# Mutating a minibinder against an acyl carrier protein

The target is an acyl carrier protein from an Oscillospiraceae bacterium, and the binder is a 75-residue helical miniprotein. All structures and binding outcomes here are computed predictions, not assay results.

Target sequence: MLHSGKSRLVREIRLLSRTSLRQMGESKHMYETVKKLLVEELQIKEQDITPEAELSADLGINSIELANLVMLCEEKFGVTIEDEDIHKFITVGDVVAYLEANGHL

Starting binder: NSGLTREEIIKKYTAEFLKQLKQSWPKYKDWGEEKVKRFVRVFVRFVLPDEEDEDLKEESEEEVVKAFNKYRRSQ

Folding the sequences together gives this model.
């Protein structure tokens, strides 16, 4: 165990935390927007929606509804979701992360 | 044995979805053929997520039919 390892790690965590707080603010806006979409367009219960919730297994969204979600996201956020990226849509957080990386609010 | 390719499945079910739009599904009525084809491409990718064309079988199309009919009945 390095003598200064804890101090350096804490400092690195604090630096990441400052950057993450700004990114979390931006991510919170996208997360809330995606949550609103799920509630309003797909009638998912708000209480069931978390970043870790699986769209199919936890929220019960079927393949057609997932396709609708993709179309809605493309329209609302000005993205084109590539075929090879579609299978990455497993959790709510995956959708949010993709839209943050590629979307236009 | 080879069933339909992914593109052949998409083309076939784009036609079927367009028929349904004209008769039953007013929320999609303003969709043109290109938008319907895009929707079906995405839908088929969710049903058949990682299958290459050479891996597709007649049973692959049956899964698409099953998912499509389930959606039809829920409308």

The site is mostly helical, with hydrophobic target residues (Ile64, Leu66, Ala67, Val70, Met71, Ile86) bordered by acidic ones (Glu74, Asp83). The starting binder meets it mainly through helix 2. All mutations are in the binder, and each design is built on the best so far, called the parent.

## Design 1: Arg38Met, Phe46Ile, Asp50Tyr, Tyr71Thr

Compared with the parent, this binder shows a large loss of predicted affinity. No reliable pose emerges. In the parent, Arg38 forms salt bridges with target Glu74 and Asp83, which methionine cannot do, and Phe46 covers target Ser63, Leu66, Ala67, Val70 and Ile86. Either change could matter.

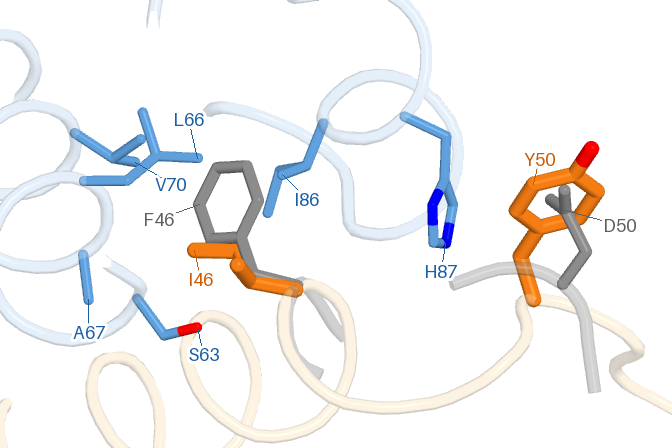
Phe46Ile and Asp50Tyr near target Leu66, Ile86 and His87, with old side chains gray, new ones orange and target residues blue. Each close-up shows one of several predicted models, with close polar atoms joined by dashes; a bond that most other predictions lack is treated as absent in the text.

## Design 2: Tyr28Arg, Arg38Phe, Phe46Glu, Tyr71Leu

This design is a far weaker predicted hit than the parent. Its placement is uncertain. Position 38 again loses its charge, while Glu46 would bring a carboxylate into a mostly nonpolar patch, where shedding water is probably costly.

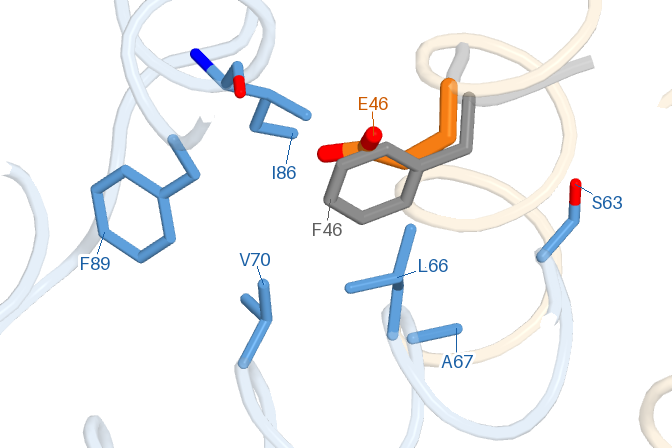
Phe46Glu, overlaid on the parent's pose, near target Leu66, Val70 and Ile86.

## Design 3: Tyr71Arg

The Tyr71Arg variant is modelled as the stronger binder and becomes the parent. In helix 3, Tyr71 rested against target Ile64, whereas arginine only grazes Asn62 and Ile64. The benefit seems indirect: binder Lys27 gains a salt bridge to target Glu41, and binder Lys70 and Arg73 gain backbone-mediated hydrogen bonds to target Asn62 and Leu42, respectively.

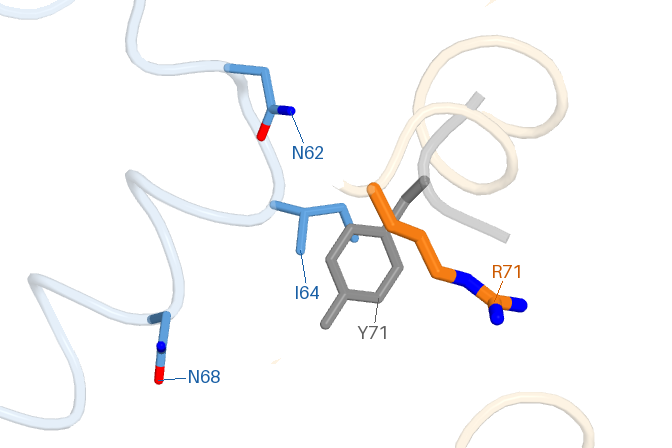
Tyr71Arg beside target Asn62, Ile64 and Asn68.

## Design 4: Phe39Leu, Arg45Gln, Phe46Ile, Val65Thr

The computed verdict on these mutations is a large loss. In helix 2, Leu39 keeps target Ala67, Asn68 and Met71 but no longer reaches Ile64, and Ile46 loses target Val70. Gln45 adds contact with target Asp83, while position 65 stays off the interface. Thinner packing may contribute, as may the loss of the hydrogen bonds from binder Lys70 and Arg73.

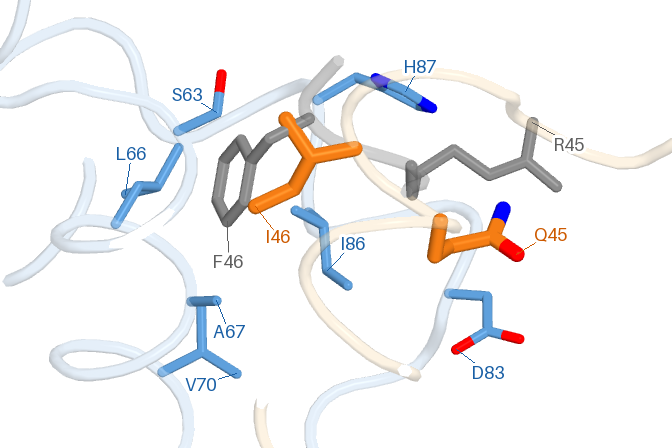
Phe46Ile and Arg45Gln near target Val70, Asp83 and Ile86.

## Design 5: Lys35Arg, Phe39Glu, Phe46Gln, Phe68Leu

According to the prediction, these mutations make the binder much worse at holding the target. No convincing complex forms. Arg35 keeps its charge, and Phe68 only brushed target Ile64. The likelier cause is that two phenylalanines covering the hydrophobic face turn polar together.

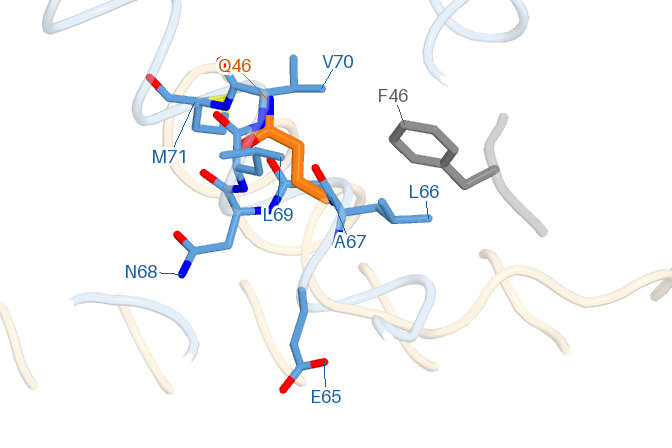
Phe46Gln, overlaid on the parent's pose, with target Leu66, Ala67 and Val70.

## Design 6: Val42Ala, Arg45Tyr, Val64Ile

With these mutations included, the binder is expected to underperform the parent. Ala42 keeps target Ala67 and Val70 but loses Ile86. Tyr45 lies against target Asp83 and Ile86, and binder Arg41 gains a salt bridge to Asp83. Binder position 64 makes no lasting contact. Hydrogen bonds from binder Tyr28, Lys70 and Arg73 disappear, perhaps offsetting the gains.

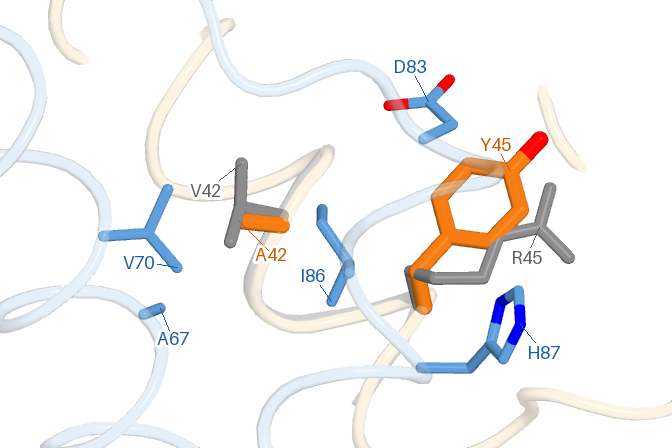
Val42Ala and Arg45Tyr facing target Ala67, Val70, Asp83 and Ile86.

## Design 7: Lys27Met, Phe68Glu, Arg73Val

Relative to the parent, predicted affinity falls steeply. Met27 cannot keep the salt bridge to target Glu41. Val73 leaves the interface, giving up a salt bridge to target Glu65 and hydrogen bonds to the Leu42 and Gly60 backbones. Glu68 just skims target Asn62, and the pose shifts. Removing two positive charges and adding a negative one probably suits this acidic surface poorly.

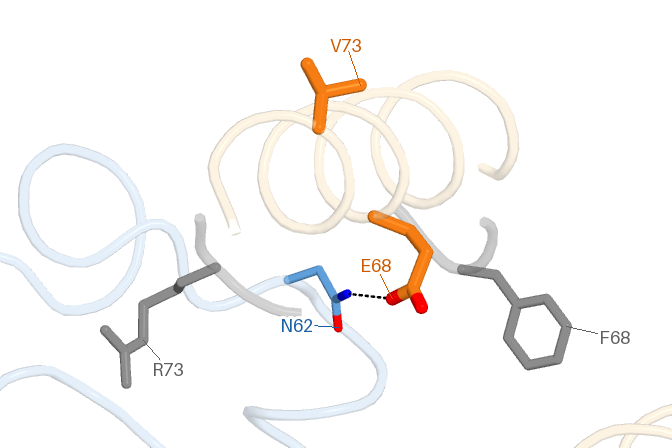
Arg73Val and Phe68Glu with target Asn62, the parent overlaid on the new pose.

## Design 8: Lys11Ala

This binder is a predicted hit comparable to the parent, which is retained. Neither side chain at this helix 1 position touches the target steadily, consistent with the neutral result.

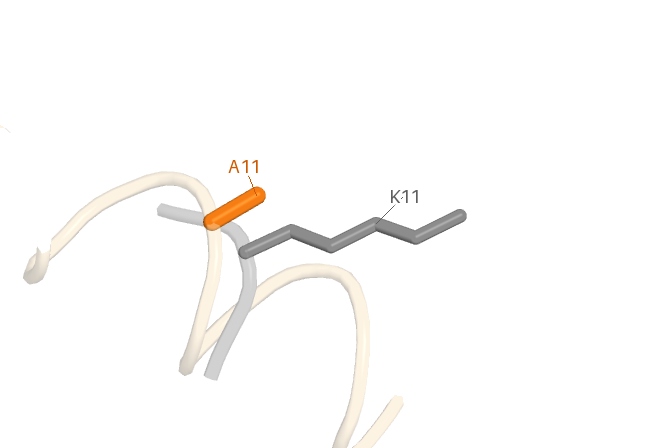
Lys11Ala, with no target residue close enough to draw.

## Design 9: Pro26Glu, Val42Ala, Arg45Tyr

This variant is computed to be by far the stronger binder and becomes the parent. The pose shifts: Ala42 sits on target Ala67 and Val70, Tyr45 on Asp83, and both lose Ile86. Binder Gln20 now meets target Asn62 and hydrogen-bonds to the Ser63 backbone, while polar links from binder Lys27, Tyr28 and Lys70 are lost.

Design 6 shares Val42Ala and Arg45Tyr but has Val64Ile instead of Pro26Glu. Neither differing position holds a target contact, so contacts alone do not explain the reversal. Replacing proline may let helix 1 settle differently.

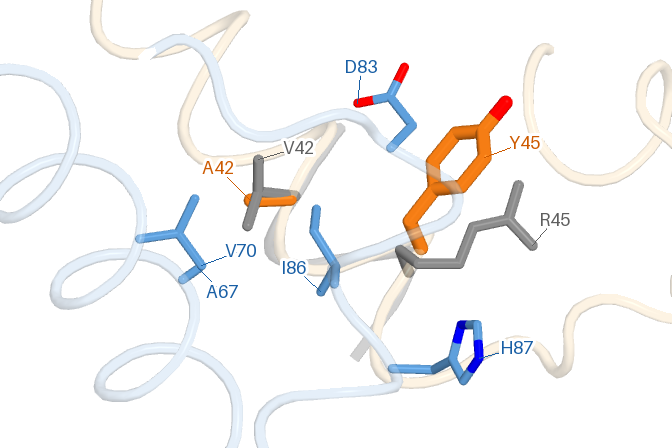
Val42Ala and Arg45Tyr with target Ala67, Val70, Asp83 and Ile86.

## Design 10: Lys19Arg, Trp31Phe, Phe46Ala, Pro49Ala

The predicted verdict is a gain, and all four mutations carry forward. Loop residue Phe31 keeps target Met71 but releases Asn68. Ala49 newly touches target His87, as binder Asp50 loses its hydrogen bond there. Binder Lys27 gains a hydrogen bond to target Gln43, and Arg19 stays out of contact.

Ala46 only brushes target Leu66 and Ile86. Phe46 had already lost target Ala67 and Val70 in the shifted pose, which may make it dispensable, though no mutation here is tested alone.

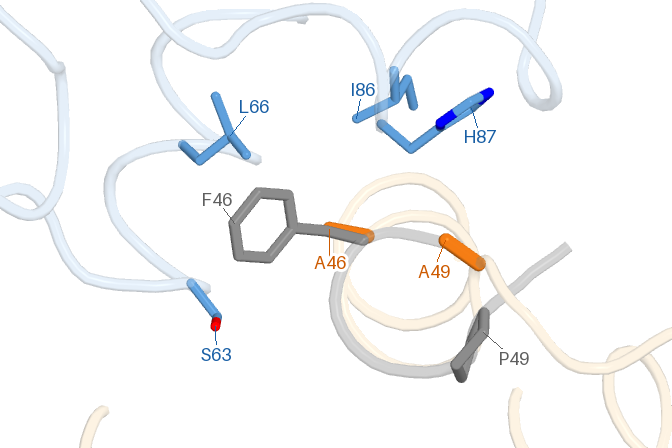
Phe46Ala and Pro49Ala near target Leu66, Ile86 and His87.

## Design 11: Lys27Arg

By prediction, Lys27Arg leaves the binder about as good at holding the target, so the parent stays. Both long, basic side chains hydrogen-bond to target Gln43 and the Glu41 backbone, and they appear interchangeable here.

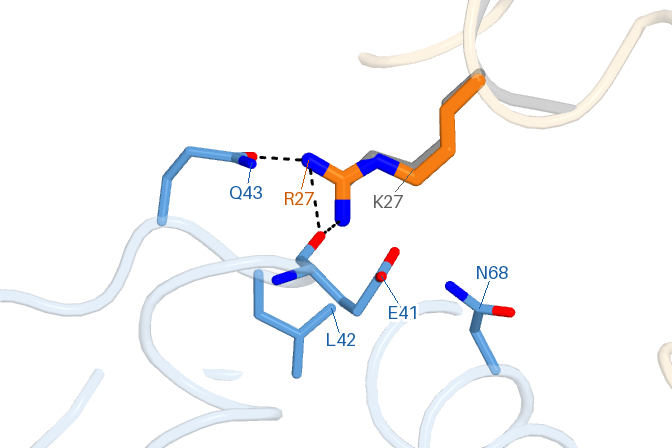
Lys27Arg beside target Glu41, Leu42 and Gln43.

## Design 12: Gln20Met, Lys27Ser, Arg41Lys, Tyr45Gln

Carrying these mutations, the binder is expected to fall far behind the parent. It has no dependable pose. Methionine lacks the amide with which Gln20 can hydrogen-bond to the target's Ser63 and Ile64 backbones, and serine is probably too short to replace Lys27. Both Arg41 and Tyr45, which contact target Asp83, change too.

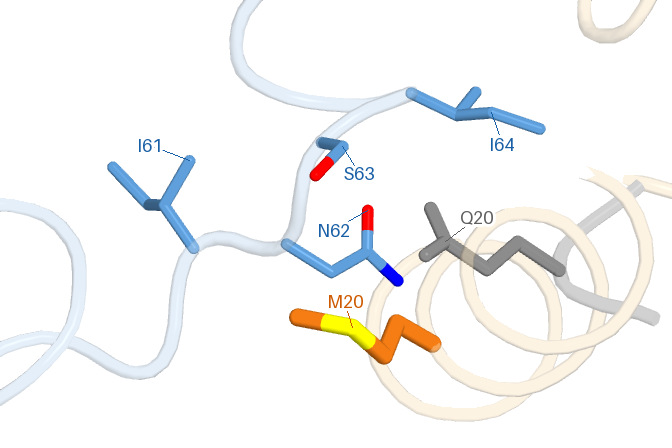
Gln20Met, overlaid on the parent's pose, near target Asn62, Ser63 and Ile64.

## Design 13: Leu21Gln, Phe39Tyr, Ala49Gly

Against the parent, this binder shows a large drop in modelled affinity. Its position is unresolved. Phe39 fits against target Ile64, Ala67, Asn68 and Met71, where an added hydroxyl may be hard to accommodate. Gln21 could also disturb the binder's fold, and Gly49 removes the methyl group near target His87.

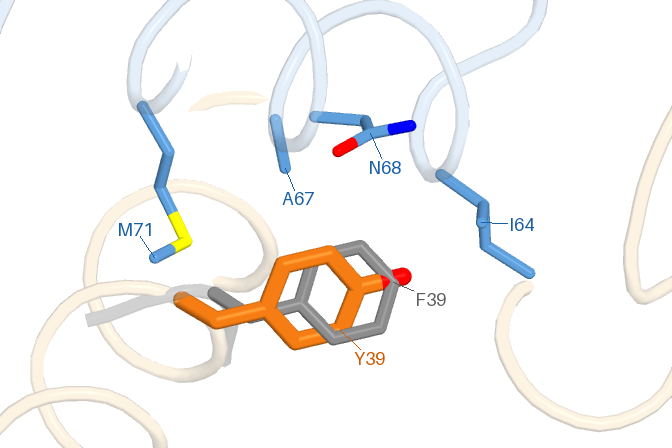
Phe39Tyr among target Ile64, Ala67, Asn68 and Met71.

## Design 14: Phe17Tyr, Leu21Ala, Tyr28Ala, Tyr45Leu

This design is a much weaker predicted hit than the parent. No trustworthy pose is found. Phe17, Tyr28 and, lightly, Leu21 all meet target Ile64 from helix 1, so shrinking two and making the third more polar plausibly uncovers it. Position 45 also loses the ring that lay on target Asp83.

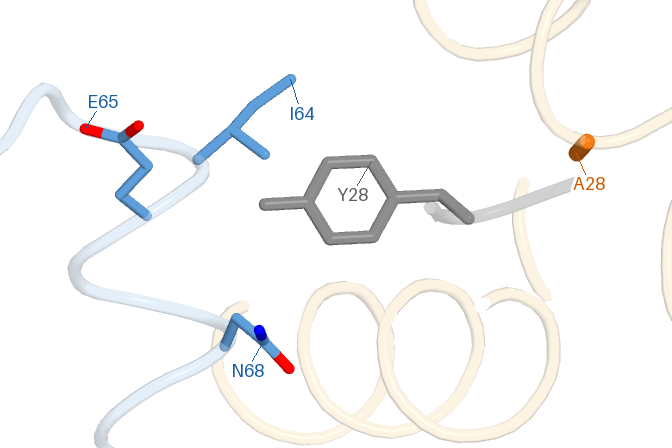
Tyr28Ala, overlaid on the parent's pose, near target Ile64, Glu65 and Asn68.

## Design 15: Phe17Trp, Tyr28Leu, Phe31Met

This variant is modelled as much the weaker binder. Met31 still reaches target Met71, but Trp17 hardly touches Ile64, and Leu28 loses both Ile64 and Asn68. Binder Gln20 also loses its hydrogen bonds to the target backbone, suggesting that the aromatic packing helps hold it in place.

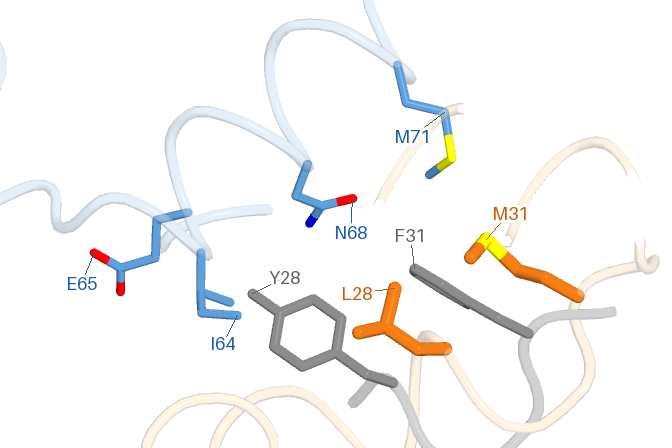
Tyr28Leu and Phe31Met near target Ile64, Asn68 and Met71.

## Design 16: Tyr28His, Arg38Asp, Arg41His

The computed verdict is a large loss. The binder cannot be placed reliably. Asp38 would face target Glu74 and Asp83 with a like charge, and mostly neutral His41 is a poor substitute in the salt bridge to Asp83. His28 also offers target Ile64 a smaller, more polar ring.

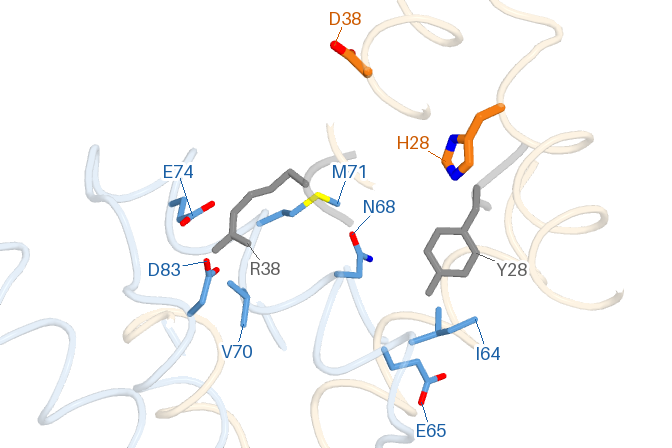
Arg38Asp and Tyr28His, overlaid on the parent's pose, with target Ile64, Asn68, Glu74 and Asp83.

## What the target wants from a binder

Design 10 is the best overall, with a confidently modelled interface and far better predicted binding than the start. It carries Lys19Arg, Pro26Glu, Trp31Phe, Val42Ala, Arg45Tyr, Phe46Ala, Pro49Ala and Tyr71Arg.

Final binder: NSGLTREEIIKKYTAEFLRQLKQSWEKYKDFGEEKVKRFVRAFVYAVLADEEDEDLKEESEEEVVKAFNKRRRSQ

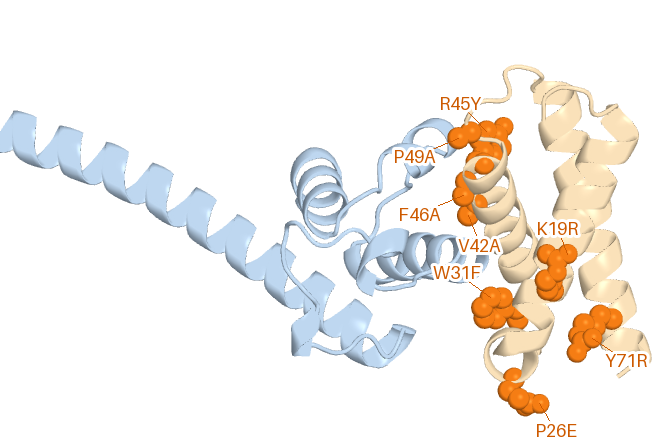
The final complex, with the target pale blue, the binder pale orange and side chains that differ from the start as orange spheres.

The predictions favor aromatic cover for the hydrophobic face: binder Phe17, Tyr28, Phe39 and Phe43 around target Ile64, and Phe31 and Phe39 on target Met71. In this pose, small alanines suit binder position 42, against target Ala67 and Val70, and position 49, against His87. Position 46 needs no large ring.

At the edges, they favor binder Arg38 bridging target Glu74 and Asp83, with Arg41 and Tyr45 also on Asp83. Binder Gln20 bonds to the target backbone at Ser63 and Ile64, and either lysine or arginine at binder position 27 reaches target Glu41 and Gln43. Arginine is preferred to tyrosine at binder position 71, apparently indirectly.

The changes to avoid are replacing binder Phe39 or Tyr28, removing the positive charge at position 38, and putting polar side chains on the hydrophobic patch. Each appears only alongside other mutations, so these cautions are inferences from recurring predicted losses.